The target was an Lrp/AsnC family transcriptional regulator from Alphaproteobacteria: MREKKSTEFAPLDEKDRRILRSLQEDGRMSHLALAEKVNLSATPCVRRVRRLEEEGFIRQYAAAVDPRAAGFNVCVIVMMKLSAKTRQAAEKFTAAIAKVKAVSECHSLSGRYDYLCKVYARDVAEFESLVMSDLSQLPGLMDMESFFILSSPVDARGVPV

The starting design was a 70-residue minibinder: GRPFSIRESENGYYILSYRWSRDADDDTEEARRERRRGAALMQAVIDVYRENDGRISLRETLRRAKARLA

This is the structural model for those sequences.
């Protein structure tokens, strides 16, 4: 008796991949322009985009703000180490850091550090102030080491679909 | 201690980082002065690096940054 295949995410076909690549580059591309780019008529293109949204391949549409144009001239990678590695310590820490607006990303890590964060500030003086007023107050934080981004030759490119 | 540090790697590169530790005595006037001094230097490093489109070495960037603050 053959077992029925129980699961797979609906596999992406070539047209789906071209749609995703195009929208990663320009999320405001009109359906007409997108259809032309991927060699579909408008109706099947719209239907594919809606399916990609409904199935969760497209999570959201959001503007990518230029930090320097918005007055955020410093971006810092912050490595953080907690005193305890319990679930309770992690829950307290993550709940608290979620409230720090300057933290644009926070990732749990395998290795010597427990978290990697990406922090924006207007300048280095403001970043130092954020460390002393906000980041150093995070529950369970024992150490942090910060690395200032000098340039970003590749930035927010997305995934290679 | 010193929250901003400059370390020379074995390959002759400078490593500039900001460190904080729970156990550091960071509430003294000396510590606050050092933080201000370090922040000013790091800012100058970033500024010089960007003004030159990253075309000069980090060593030269640091030298110019220090000169700017003198």
């Amino acid at each position: 008796m053959r077992e029925k295949k129980s699961t797979e995410f609906a596999p992406l076909d070539e047209k789906d991949r071209r749609i995703l690549r195009s929208l990663q580059e320009d999320g405001r591309m009109s359906h007409l322009a997108l259809a032309e780019k991927v060699n579909l008529s408008a109706t099947p293109c719209v239907r594919r985009v809606r399916r990609l949204e409904e199935e969760g391949f497209i999570r959201q549409y959001a503007a990518a703000v230029d930090p320097r144009a918005a007055g955020f001239n410093v971006c810092v990678i912050v490595m953080m180490k907690l005193s305890a590695k319990t679930r309770q310590a992690a829950e307290k820490f993550t709940a608290a850091i979620a409230k720090v607006k300057a933290v644009s990303e926070c990732h749990s890590l395998s290795g010597r550090y427990d978290y990697l964060c990406k922090v924006y500030a207007r300048d280095v003086a403001e970043f130092e102030s954020l460390v002393m007023s906000d980041l150093s107050q995070l529950p369970g934080l024992m150490d942090m080491e910060s690395f200032f981004i000098l340039s970003s030759p590749v930035d927010a490119r997305g995934v290679p679909v | 201690g010193r929250p901003f540090s400059i370390r020379e790697s074995e390959n002759g590169y400078y490593i500039l980082s900001y460190r904080w530790s729970r156990d550091a005595d960071d509430d003294t006037e000396e510590a606050r002065r050092e933080r201000r001094r370090g922040a000013a230097l790091m800012q100058a490093v970033i500024d010089v690096y960007r003004e030159n489109d990253g075309r000069i070495s980090l060593r030269e960037t640091l030298r110019r940054a220090k000169a700017r603050l003198a």

The site combined a target strand, M142 to F148, with a helical face bearing V124, E128, V131 and M132. The binder's second strand paired with the target strand, laying Y18 and W20 against V131, while its first helix reached from target M132 past V124 and F148 to L150 and R68. All structures and all effects on binding described here were computed, not measured.

In round 1, the predicted verdict on Y18Q/S21D/A39I/R50M was unfavorable. Binder Q18 kept the backbone pairing with target S146 and hydrogen-bonded to E128, but lost the ring's packing against F127 and V131. D21 replaced a hydrogen bond to target D143 with a like charge, and M50 gave up one to the N73 backbone. These losses probably outweighed the fuller packing of I39.

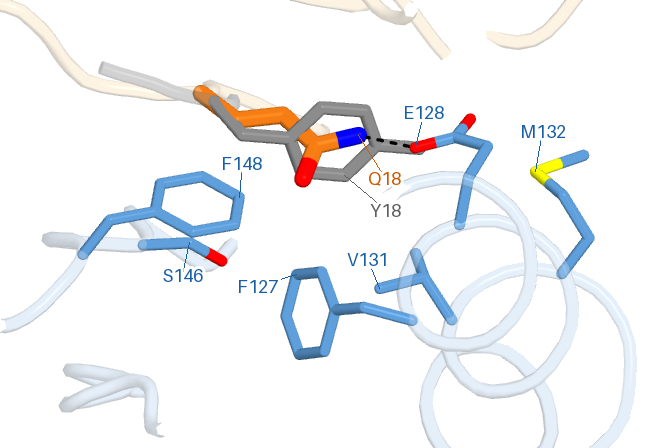
Y18Q is shown near target F127, E128, V131 and S146, with the old side chain gray, the new one orange and target residues blue. Throughout, dashed lines are the polar contacts of just the one model drawn; the text counts only contacts that most of the models share.

Round 2's Y18S/W20H/S21H/R50L, compared with the running best, was predicted to reduce affinity sharply. The complex could not be modelled reliably. Binder Y18 and W20 had covered target F127, V131, L141 and M144, so smaller, more polar replacements plausibly left that hydrophobic surface poorly filled.

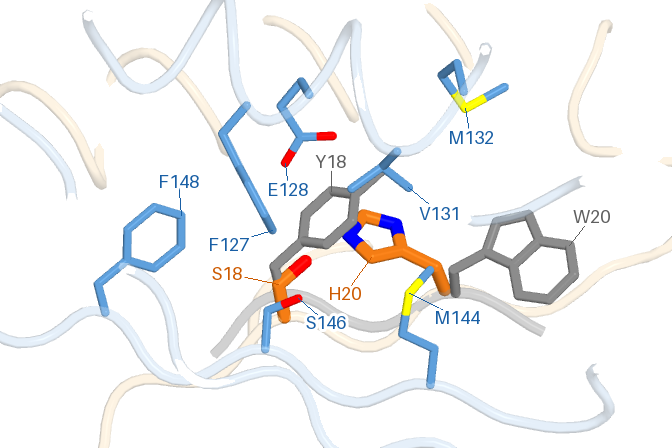
W20H and Y18S are shown with target F127, V131, M144 and S146.

In round 3's F4G/R19E/M42R variant, the modelled hold on the target was much weaker, and no dependable binding geometry emerged. Binder F4 and M42 had both rested on target V124 and F148; the edits removed one side chain and charged the other. R19E also turned a salt bridge with target E145 into likely repulsion.

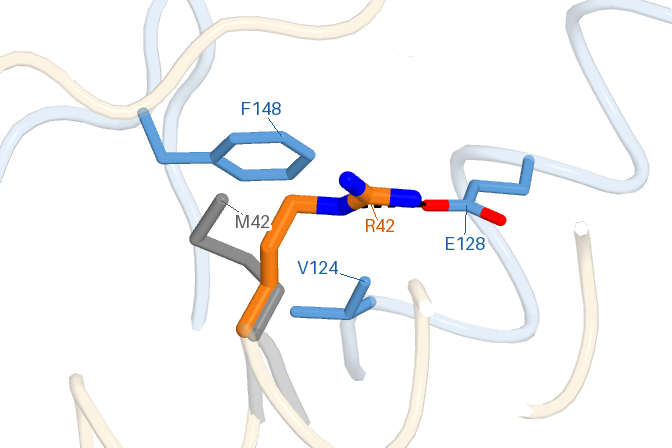
M42R is shown with target V124, E128 and F148.

For this binder, R33E in round 4 was computed to be binding-neutral and was not kept. Neither side chain at this first-helix position made lasting contact with the target, which probably explained why the charge reversal was tolerated.

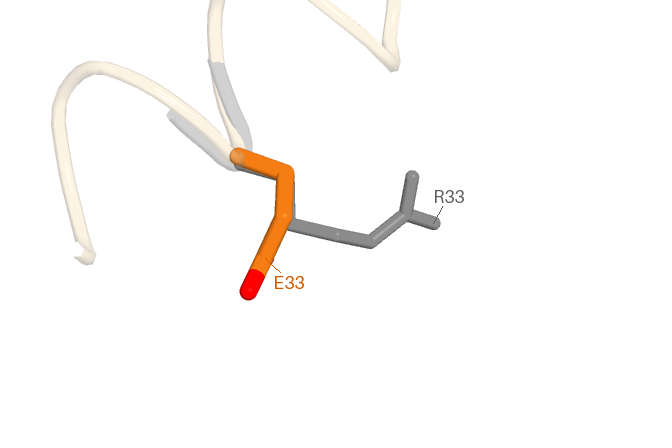
R33E is shown with no target residue close enough to draw.

For S17R/Y49R/R50K in round 5, the predicted verdict was unfavorable. Binder R17 gained a salt bridge to target E145 while R19 lost its own, suggesting a mere exchange of partners. On the first helix, R49 only grazed target L150, where tyrosine had packed, and I46 lost contact with target F148.

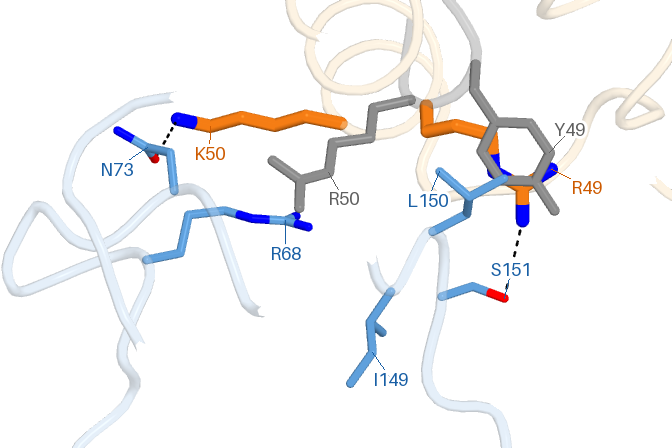
R50K and Y49R are shown with target R68, N73 and L150.

Round 6's D23R/A39V/D53G was predicted to enhance affinity and became the running best. In the loop after the second strand, R23 packed against target M142 and formed a salt bridge with D143, an acid the old aspartate could not complement. V39 met target V124, A125 and E128, a patch alanine had scarcely reached. Position 53 stayed off the interface. Both new sets of contacts plausibly helped, though no edit was tested alone.

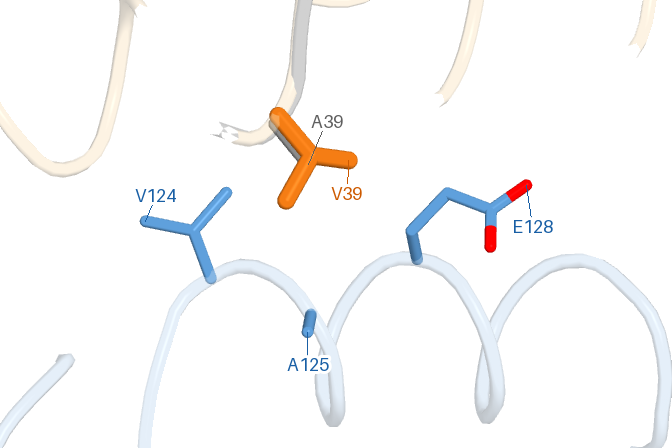
A39V is shown with target V124, A125 and E128.

In round 7's F4L/S21P/Q43L variant, the predicted hold was far weaker, with no trustworthy model of the complex. The edits removed the binder's ring against target F148 and its side-chain hydrogen bonds to D143 and the V124 backbone. Proline may also have distorted the end of the pairing strand.

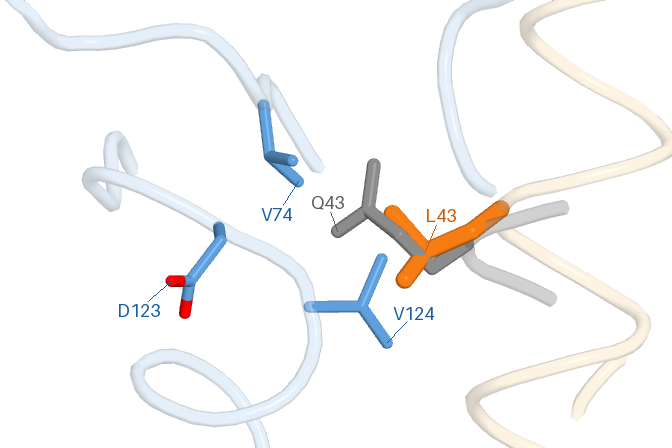
Q43L is shown with target V74, D123 and V124.

S17T/S21P/R50F, in round 8, greatly hindered predicted binding, and the binder again could not be placed with confidence. The original residues had hydrogen-bonded to target E145, D143 and N73, respectively. The recurrence of S21P made proline a suspect, although it never appeared alone.

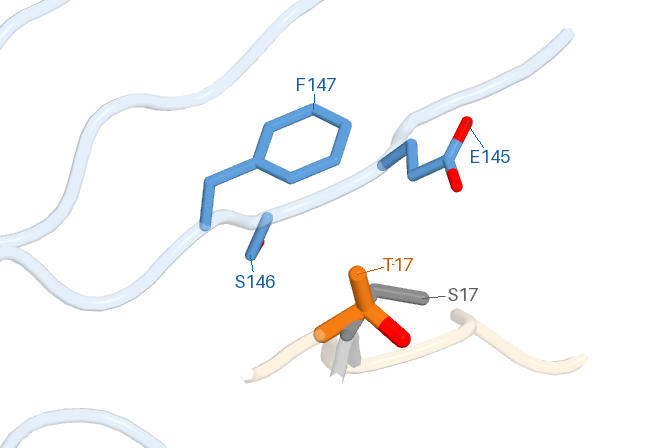
S17T is shown with target E145, S146 and F147.

For M42I in round 9, the computed verdict was neutral, and the running best stood. Isoleucine lay against target V124 and F148 as methionine had, while binder Y18 replaced F4 in touching F148. This helix position seemed to accept more than one hydrophobic shape.

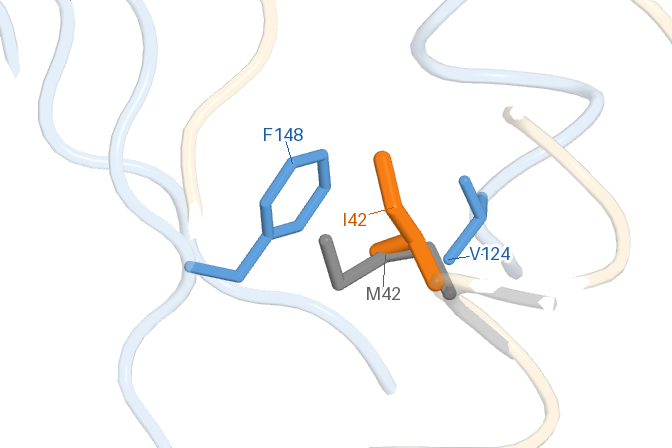
M42I is shown with target V124 and F148.

Round 10's Q43M, compared with the running best, was predicted to reduce affinity. Methionine still packed against target V124 but could not donate glutamine's hydrogen bond to its backbone. As a lone edit, it gave good reason to think that this polar contact from the first helix mattered.

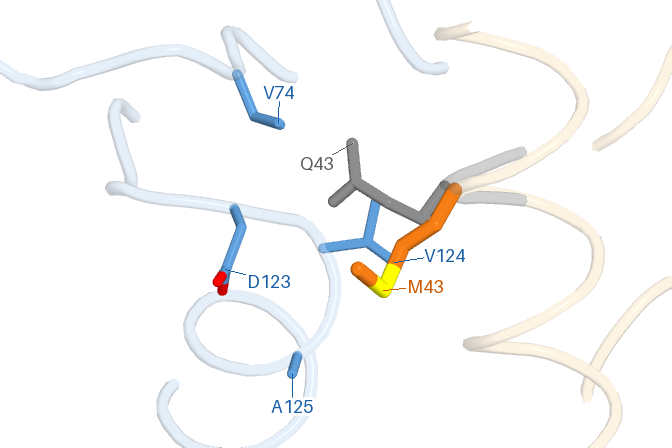
Q43M is shown with target V74, D123, V124 and A125.

In round 11's R19E/W20F/R22Y/Q43R variant, the modelled hold was much weaker, and the new contacts could not be established. Likely costs included placing an acid opposite target E145, shrinking the ring that had spanned V131 to M144, and replacing the arginine that had bonded to the S136 and L141 backbones. Binder Q43's amide was also gone.

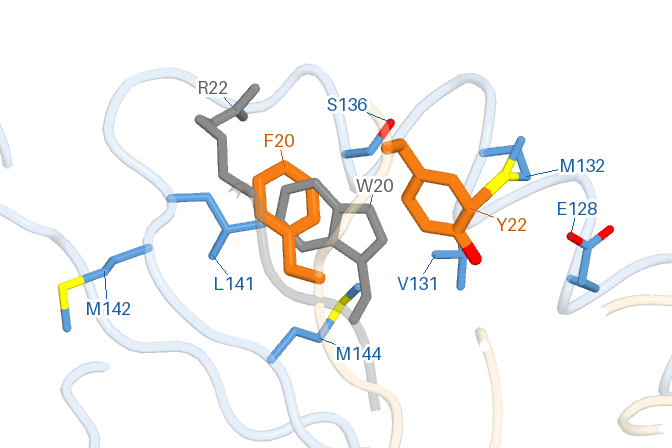
W20F and R22Y are shown with target V131, S136, L141, M142 and M144.

D26H, in round 12, helped predicted binding and was carried forward. In the running best, this loop aspartate had no stable target contact. Histidine settled against target M132, and binder R35 regained the M132 contact it had lost in round 6. A ring probably suited the nonpolar methionine better than a carboxylate did.

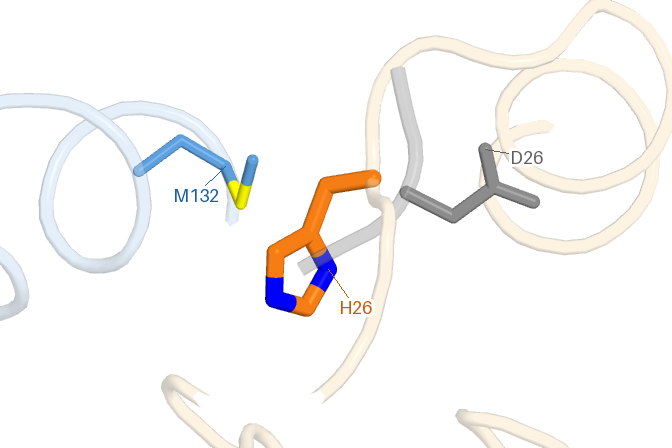
D26H is shown with target M132.

Round 13's Y18F/S21Y/R22Q/H26G drew an unfavorable binding prediction. Binder F18 kept its strand pairing but traded target F127 and V131 for F148. Y21 lost the hydrogen bond to target D143, Q22 lost those to S136, L141 and M142, and G26 no longer reached M132. A new salt bridge from binder R19 to D143 apparently could not compensate.

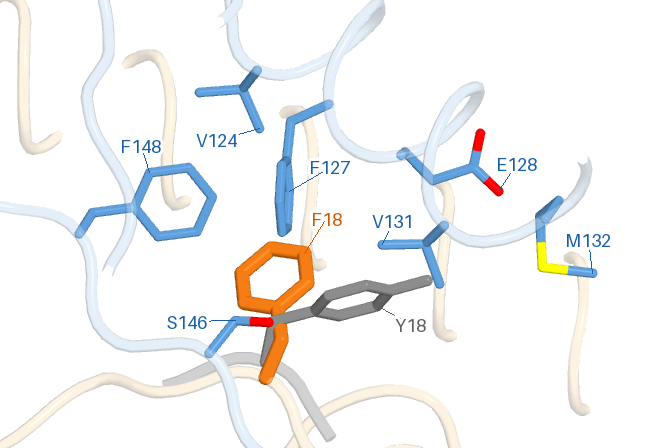
Y18F is shown with target F127, V131, S146 and F148.

Round 14's S9N/M42V/V45A was predicted to preserve affinity and was not adopted. Binder positions 9 and 45 made no persistent target contact before or after. V42 maintained the packing against target V124 and F148, consistent with the earlier tolerance of isoleucine.

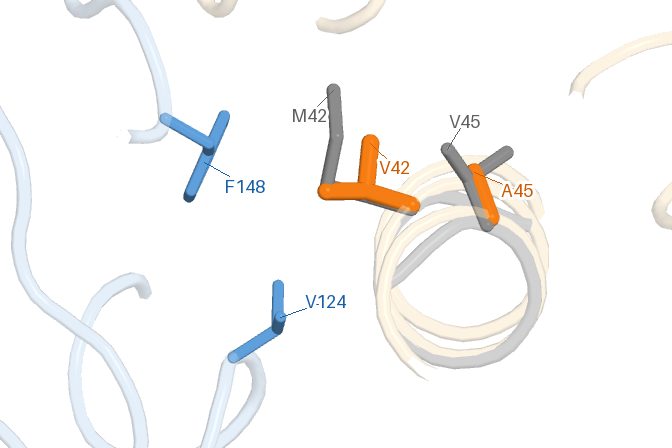
M42V and V45A are shown with target V124 and F148.

In round 15's Y14L/R32I/M42V/L58A variant, the predicted hold was stronger, making it the running best. On the second strand, L14 packed against target L150, which tyrosine had not engaged, and L16 gained packing and a backbone hydrogen bond with target F148, although binder S17 let go of E145. I32 and A58 sat off the interface. Since M42V kept its contacts and had appeared in a neutral variant, the extended strand pairing and L150 contact were the likelier explanation, though no single edit could be credited.

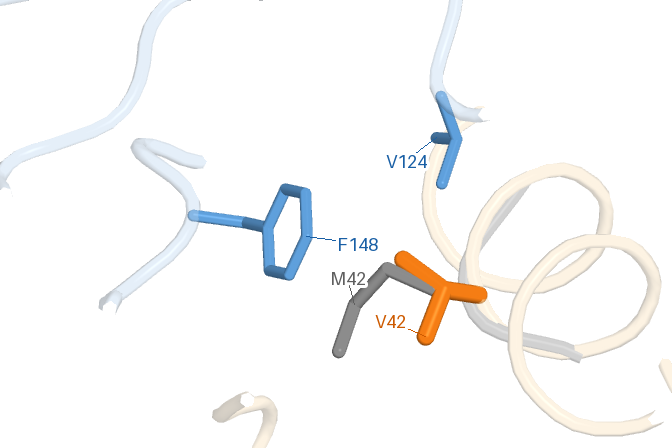
M42V is shown with target V124 and F148.

For this binder, L16P/V39Q/Q43M/R50Q in round 16 severely hindered predicted binding. P16 retained a backbone hydrogen bond with target F148, but proline fits strands poorly, and nearby L14 lost target L150. M43 again gave up the bond to the target's V124 backbone, and V42 lost its V124 packing. New hydrogen bonds from Q39 to target E128, and from Q50 to target R68 and L150, seemed insufficient to offset these changes.

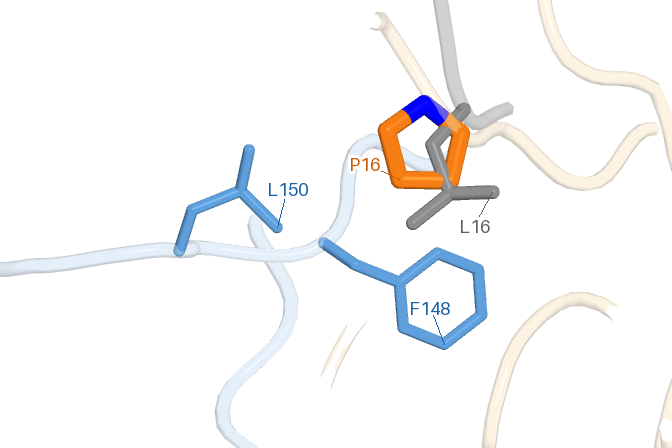
L16P is shown with target F148 and L150.

The best design overall combined Y14L/D23R/D26H/R32I/A39V/M42V/D53G/L58A, from rounds 6, 12 and 15, and was predicted to bind far better than the start: GRPFSIRESENGYLILSYRWSRRADHDTEEAIRERRRGVALVQAVIDVYRENGGRISARETLRRAKARLA

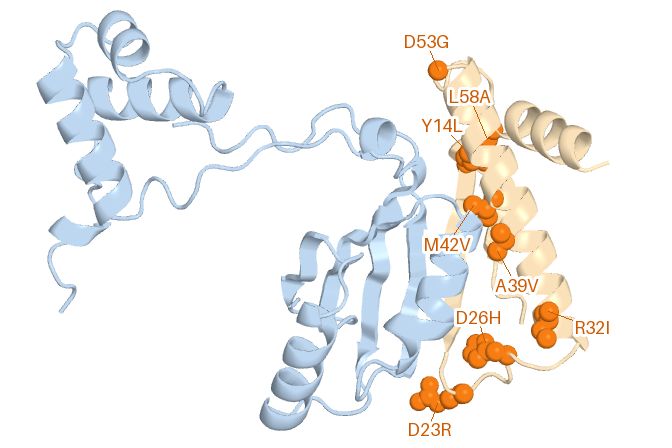
The final complex is shown with the target pale blue, the binder pale orange and side chains that differ from the start as orange spheres.

The predictions favored a binder strand paired with target F148, S146 and M144 through positions 16, 18 and 20, with large aromatics, Y18 and W20, over target V131. The target's acidic E145 and D143 suited binder R19, S21 and R23, while R22 secured the adjoining target backbone. Around this core, the favored design set L14 and Y49 against target L150, H26 against M132, and nonpolar side chains at 39, 42 and 46 on the V124 and F148 surface, with Q43 bonding to the V124 backbone. Single edits supported histidine at 26, glutamine at 43 and some freedom of hydrophobic shape at 42; the other preferences were inferred from contacts and grouped edits. The predictions disfavored variants with proline in the pairing strand, smaller residues at 18 or 20, acids facing target D143 or E145, or arginine in place of the packing residues at 42 or 49.